User: A histidine sits amid valines and basic residues on this HNH domain-containing protein from Xanthomonadaceae. How does my 86-residue minibinder meet that site?

Target: MSNKRLKSLRTNAFNAQSGRCYYCDRPMWLSSPGELGLRPRSARSYQCTAEHLVAQQDGGLDIPENVVAACCLCNLRRHQRPTPAPSPEVYRVQVQHRVAKGKWHSPGLRVAMTKASRGITIG

Starting binder: QQQEEEEREAKLRRLRAEFARVLARKEAGGDEEMADDDAFDILVEMLIVAPESKRRAILKEYAPHLSASEYIGDDEDMDAFLALLQ

The two are predicted to dock like this:
Amino acid sequence: MSNKRLKSLRTNAFNAQSGRCYYCDRPMWLSSPGELGLRPRSARSYQCTAEHLVAQQDGGLDIPENVVAACCLCNLRRHQRPTPAPSPEVYRVQVQHRVAKGKWHSPGLRVAMTKASRGITIG
Amino acid sequence: QQQEEEEREAKLRRLRAEFARVLARKEAGGDEEMADDDAFDILVEMLIVAPESKRRAILKEYAPHLSASEYIGDDEDMDAFLALLQ
């Protein structure tokens, strides 16, 4: 029951955010990397996850007000840091600044997304 | 309200002191990546807490201590960065 609820919250947030990550504002895939044209090797970082604004270990609940859609990379990095994790407001500013400087996604991840977003032009 | 302003100023004083401690830890040979991340977070928190009219001055004072990859150097960079707080 709780896993179905969390998946539903994630999917609703994904749709409300037009499929873009709450933090880095890049496209995410929900069910399959093919939604973004990504190969499996480069896909995991762009997978949509349920992001708890207040972490579960800090008492955060599985409710719409506490769950946004964030890519796996941003979610993972927010929670790798020393406890407590930075607030979502602080973290979002950090991520967007680093994205603008080209310092958030590795060169390989940026190239993979660029290739995935291109159509193959015949002619 | 005057009580909210006093609380804001007290929080800014704590954040400035915390920033100084992070820099001291970095200079003493601590984990540089962790210190750089901590310093950046503290700066962003100071900007969120501060009145909008003081944000540019705070940014000018503290941004030089950020890592090279996060550097905010000219007025255009500062404008773009402060726009993220909107």
């Amino acid at each position: 029951m709780s896993n179905k609820r969390l998946k539903s919250l994630r999917t609703n947030a994904f749709n409300a955010q037009s499929g873009r990550c709450y933090y880095c504002d890049r496209p995410m895939w929900l069910s399959s990397p093919g939604e973004l044209g990504l190969r499996p090797r480069s896909a995991r970082s762009y997978q949509c996850t349920a992001e708890h604004l207040v972490a579960q270990q800090d008492g955060g609940l599985d409710i719409p007000e506490n769950v946004v859609a964030a890519c796996c990379l941003c979610n993972l990095r927010r929670h790798q840091r020393p406890t407590p994790a930075p607030s979502p407001e602080v973290y979002r500013v950090q991520v967007q600044h680093r994205v603008a400087k080209g310092k958030w996604h590795s060169p390989g991840l940026r190239v993979a997304m660029t290739k995935a977003s291109r159509g193959i032009t015949i002619g | 309200q005057q009580q909210e302003e006093e609380e804001r100023e007290a929080k800014l004083r704590r954040l400035r002191a915390e920033f100084a401690r992070v820099l001291a830890r970095k200079e003493a040979g601590g984990d540089e990546e962790m210190a750089d991340d901590d310093a950046f977070d503290i700066l962003v928190e100071m900007l969120i807490v501060a009145p909008e009219s003081k944000r540019r001055a705070i940014l000018k004072e503290y941004a030089p201590h950020l890592s090279a990859s996060e550097y905010i150097g000219d007025d255009e960079d500062m404008d773009a960065f402060l726009a993220l707080l909107q």

Advisor: Every structure and effect here is a computed prediction, with no binding measurements behind it. Binder helices 2 and 4 and a loop surround that histidine, target H97, while acidic binder residues pair with target R81, R98 and K101. Each design builds on the reference, the best so far, initially your sequence.

User: How does R8E/S69Y stack up against the reference?

Advisor: Behind it, in the prediction. Binder R8, in helix 1, has no steady target contact, while loop residue S69 rests against target K103. The design has no reliable placement, so contacts cannot explain the loss.

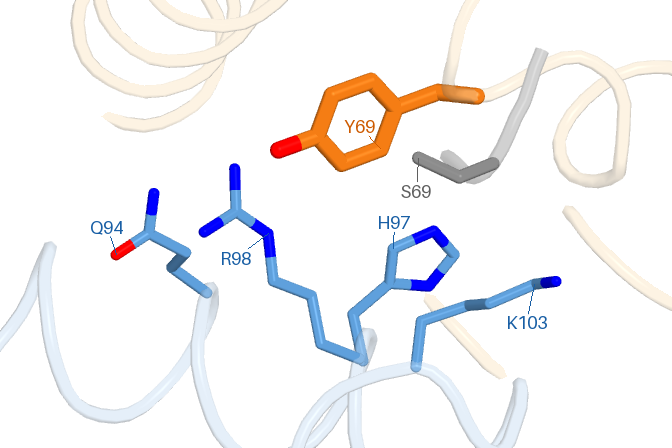
S69Y overlaid on the reference pose, with the old side chain gray, the new one orange, and target Q94, H97, R98 and K103 blue. Dashes in these pictures mark polar contacts in a single prediction; the text follows the consensus of the predictions, so the two can differ.

User: If the binder carried E45H/E70S, would binding get stronger?

Advisor: No, it is predicted to weaken. Binder E45, in helix 2, only grazes target V90, whereas loop residue E70 forms a salt bridge with target R98. Serine lacks that charge, a plausible cost, but the new pose is uncertain.

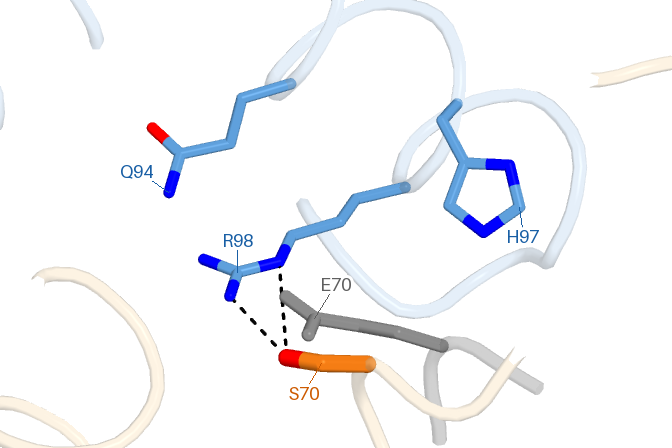
E70S beside target Q94, H97 and R98.

User: Does D37E/S69Y leave binding intact?

Advisor: No, it impairs predicted binding. Binder D37, in helix 2, touches target R81 and pairs with R98. A longer acid there, or a bulky tyrosine beside target K103, may fit poorly, though no dependable pose shows which.

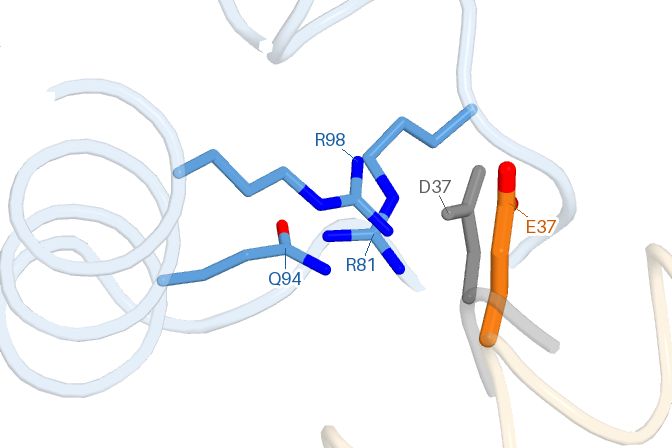
D37E beside target R81, Q94 and R98.

User: Estimate whether F40M/D41F improves, impairs or maintains binding.

Advisor: It likely improves predicted binding greatly, and becomes the reference. In helix 2, binder D41 pairs with target R81 and touches V90; F41 instead spreads across R81, P86, V90, Y91 and Q94, while binder D37 takes up the salt bridge. M40 keeps target Q94 but loses H97. Covering a largely nonpolar patch with a ring probably helps, although both substitutions arrive together.

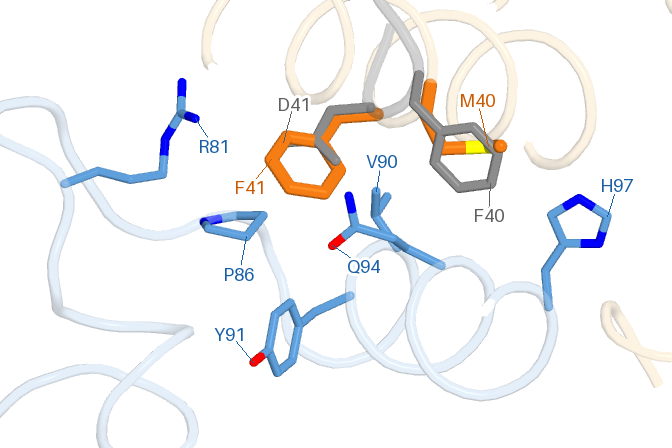
F40M/D41F among target R81, P86, V90, Y91, Q94 and H97.

User: Does D36N/M40F weaken binding?

Advisor: No, it strengthens modelled binding, and both substitutions carry forward. Binder M40 touches only target Q94, while the restored phenylalanine also reaches V93 and H97. Position 36, in helix 2, has no steady contact either way, so the ring is the likelier contributor.

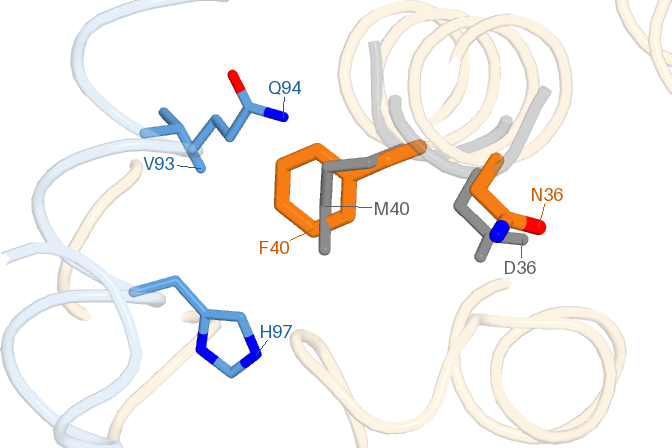
D36N/M40F with target V93, Q94 and H97.

User: How does D37E/E70F compare with the reference?

Advisor: Far behind it in predicted binding. Binder D37 and E70 both form salt bridges with target R98. E37 pairs with target R81 instead, and F70 lies against Q94 and R98 without offering a charge. Leaving R98 without either acid may explain the drop.

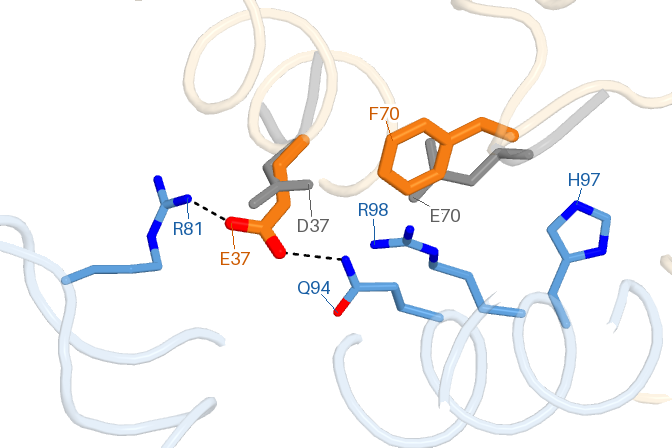
D37E/E70F near target R81, Q94, H97 and R98.

User: Would M34E/F40S make binding stronger?

Advisor: No, computed binding stays about the same, so the reference stands. In helix 2, E34 trades methionine's contact with target P82 for a salt bridge to R81. S40 replaces ring packing with hydrogen bonds to target Q94 and R98. These gains may offset losses, including the binder loop's contacts from Y71 to target K101 and I72 to target H97.

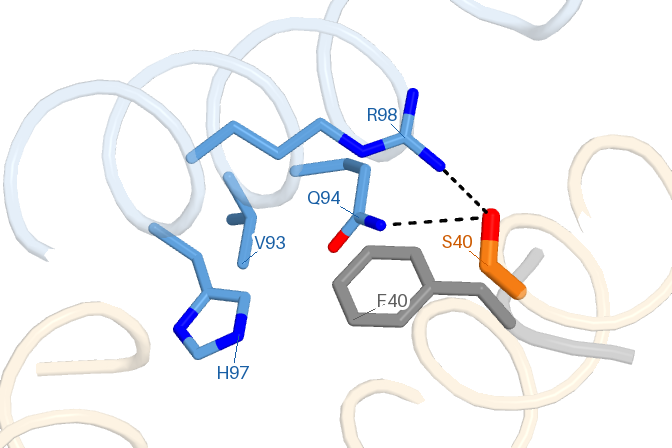
F40S beside target V93, Q94, H97 and R98.

User: Does E70Q/L84Q leave binding intact?

Advisor: No, predicted binding suffers badly. Glutamine removes the charge that binder E70 offers target R98, and puts a polar group where L84, in helix 4, meets target Q96 and H97. Either could matter; no trustworthy pose emerges.

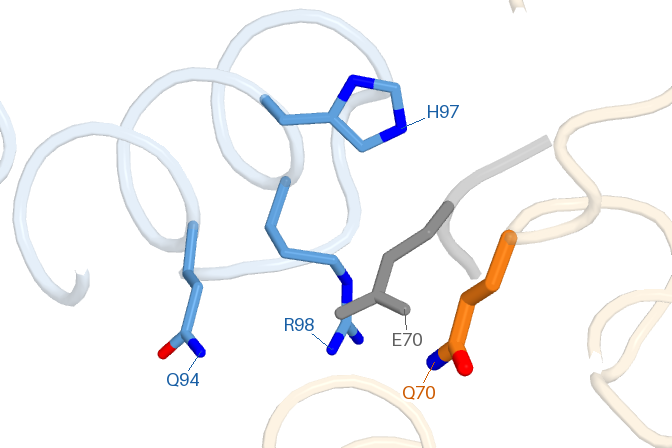
E70Q beside target Q94, H97 and R98.

User: What is your estimate for V44L/E70A?

Advisor: It is expected to impair binding severely. Binder V44, in helix 2, sits against target V90 and V93, where leucine may crowd, and A70 cannot form a salt bridge with target R98. With the docking unresolved, both explanations are tentative.

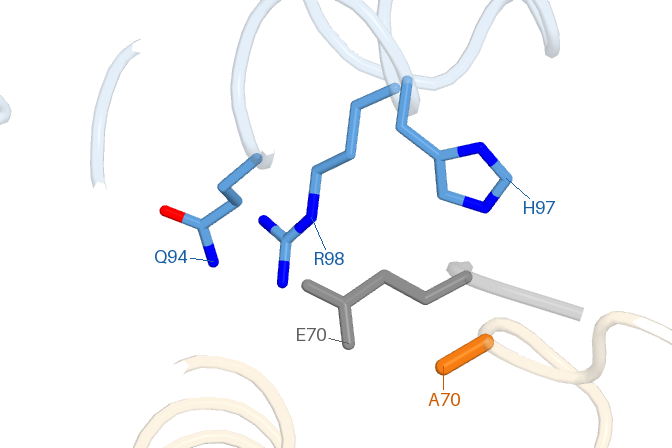
E70A overlaid on the reference pose, near target Q94, H97 and R98.

User: Does D37N/F41P weaken binding?

Advisor: Yes, sharply, in the model. Binder F41 covers target P86, V90 and Q94, whereas proline just brushes V90 and may distort helix 2. N37 keeps a hydrogen bond to target R98 but loses the salt bridge and the bond to Q94.

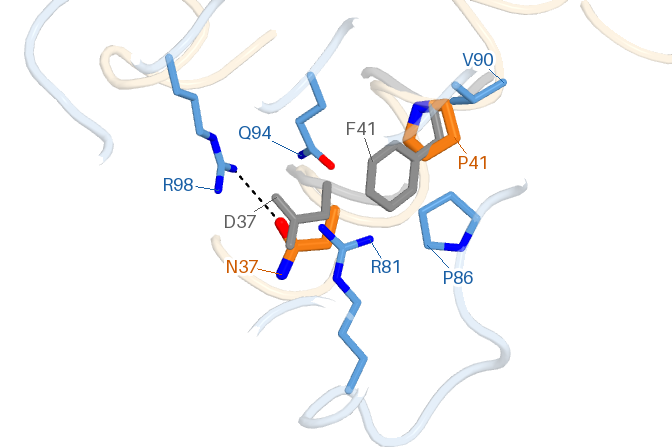
D37N/F41P among target R81, P86, V90, Q94 and R98.

User: How does Y71E stack up?

Advisor: Ahead in predicted binding, making it the reference. This binder loop position keeps its backbone hydrogen bond to target K101, and glutamate adds packing there and a salt bridge to K103. Binder D77, in helix 4, also regains its pairing with target K101. An acid seems well suited to these lysines.

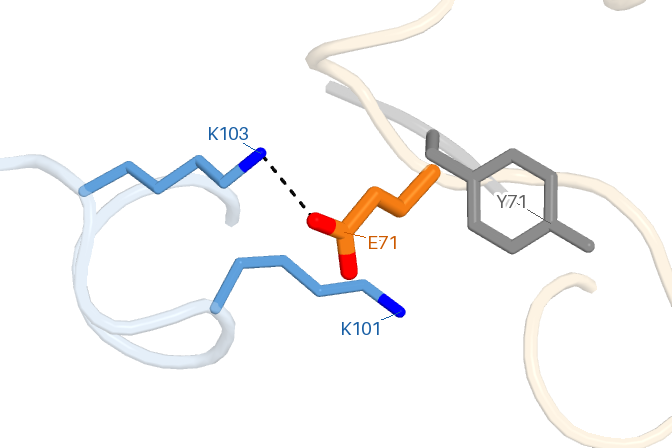
Y71E beside target K101 and K103.

User: If the binder carried E71F, would binding get stronger?

Advisor: No, it is predicted to stay about level, and E71 remains. F71 keeps the backbone bond to target K101, but the salt bridges from binder positions 71 and 77 disappear. The contacts don't explain this tolerance, which suggests charge at 71 is not essential.

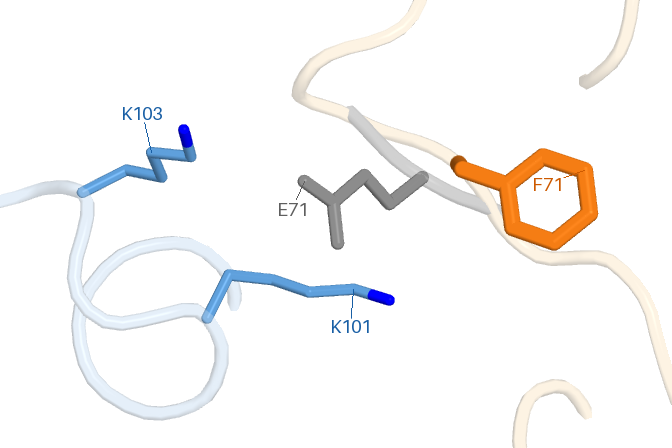
E71F beside target K101 and K103.

User: Does F40Y/V44Y leave binding intact?

Advisor: No, it greatly impairs modelled binding. Binder F40 lies against target Q94 and H97, and binder V44 against target V90 and V93. Tyrosines add polarity and, especially at 44, bulk that may not fit, but no convincing arrangement confirms this.

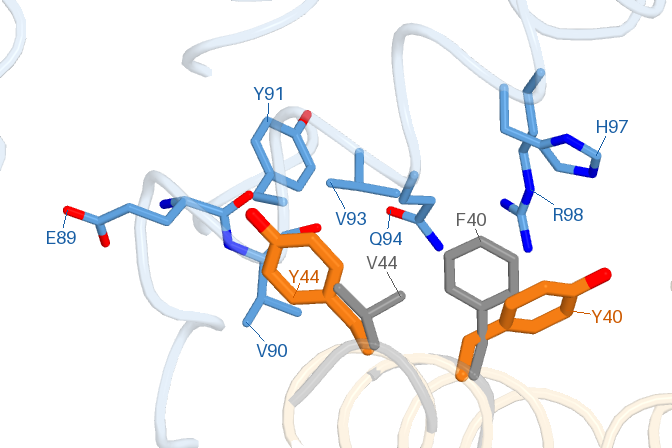
F40Y/V44Y overlaid on the reference pose, near target V90, V93, Q94 and H97.

User: Estimate the effect of E71D/F81Y.

Advisor: A large loss of binding is predicted. D71 shifts its salt bridge from target K103 to K101. In binder helix 4, F81 touches target V93 and H97, while Y81 retains only H97. A hydroxyl may be unwelcome beside the valine, though it is not tested alone.

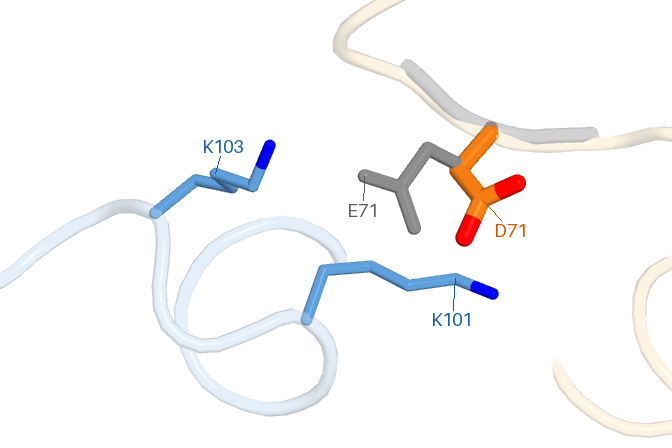
E71D beside target K101 and K103.

User: Does F40Y/E70Y weaken binding?

Advisor: Yes, predicted binding falls steeply. Y40 keeps its packing and adds a hydrogen bond to target H97, but Y70 retains only its backbone bond there. Target R98 loses its salt bridges to both binder positions 37 and 70, a likely cost.

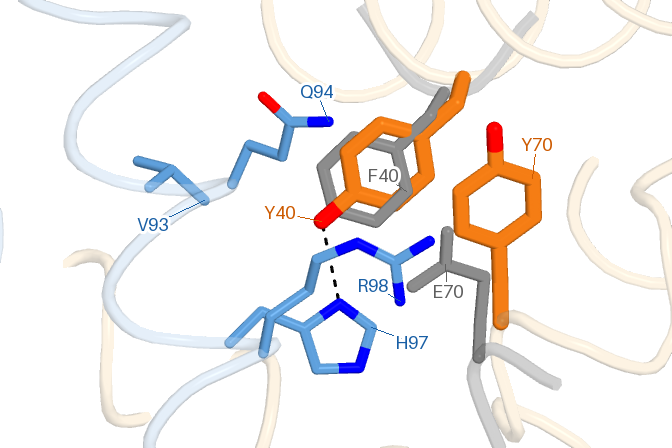
F40Y/E70Y near target V93, Q94, H97 and R98.

User: How does F41M/I48W compare with the reference?

Advisor: Far behind it, as computed. M41 keeps target P86 and V90 but loses Q94. Along helix 2, binder I48 skims target V90, while W48 reaches E89, V90 and V93. Binder V44 loses target V90 and binder D38 loses target R81, so the helix may sit less well.

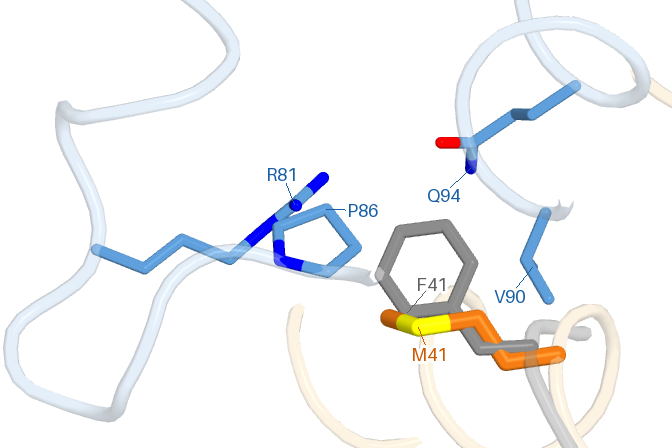
F41M beside target R81, P86, V90 and Q94.

User: Would D37W strengthen binding?

Advisor: No, it is predicted to weaken it greatly. Tryptophan touches target R77, R81, Y91, Q94 and W104, but gives up aspartate's hydrogen bond to Q94 and salt bridge to R98. This lone substitution suggests that broader contact cannot replace a small, well-placed acid.

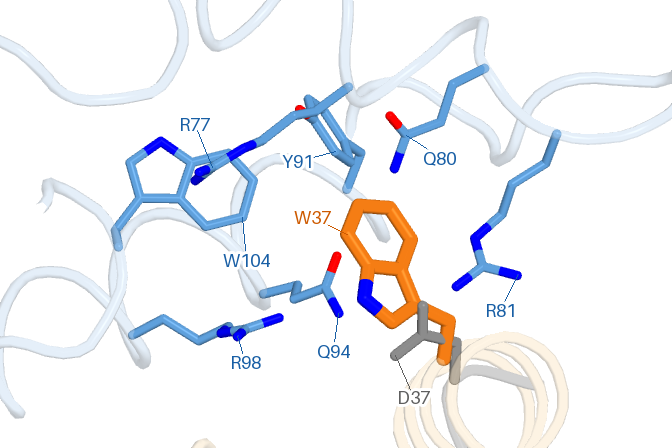
D37W among target R77, R81, Y91, Q94, R98 and W104.

User: Does E71D/L84T leave binding intact?

Advisor: Yes, predicted binding is essentially untouched, and the reference stays. D71 again pairs with target K101 instead of K103. T84 keeps target Q96 but loses leucine's contacts with V93 and H97, which appear dispensable here. This also points toward F81Y as the trouble in E71D/F81Y.

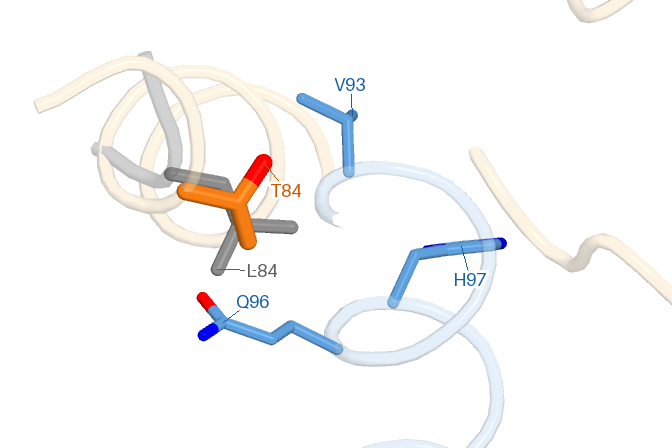
L84T beside target V93, Q96 and H97.

User: Which design ranks best overall?

Advisor: The one carrying D36N/D41F/Y71E, predicted to bind far better than the start, with a confidently modelled interface.

Its sequence: QQQEEEEREAKLRRLRAEFARVLARKEAGGDEEMANDDAFFILVEMLIVAPESKRRAILKEYAPHLSASEEIGDDEDMDAFLALLQ

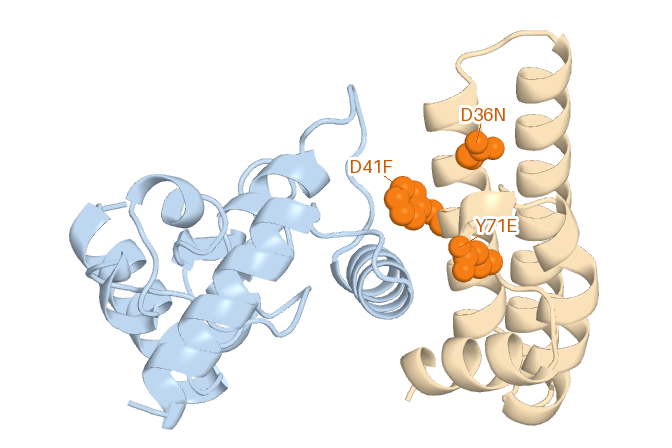
The whole complex, with the target pale blue, the binder pale orange and the D36N/D41F/Y71E side chains as orange spheres.

User: What does this target want from a binder?

Advisor: The predictions favor a nonpolar core edged with acids. Binder F41 covers target P86, V90 and Q94, compact V44 meets target V90 and V93, and binder F40 and F81 flank target H97. Binder D37 and E70 pair with target R98, and binder D38 with target R81. Binder position 71 is more forgiving: glutamate beats tyrosine, but phenylalanine does about as well as glutamate. Serine at 40 and threonine at 84 are each tolerated alongside another substitution.

The predictions argue against bulk at binder position 37 and, from paired substitutions only, against removing the acid at 70, replacing F41, enlarging V44 or I48, or putting tyrosine at 40, 69 or 81.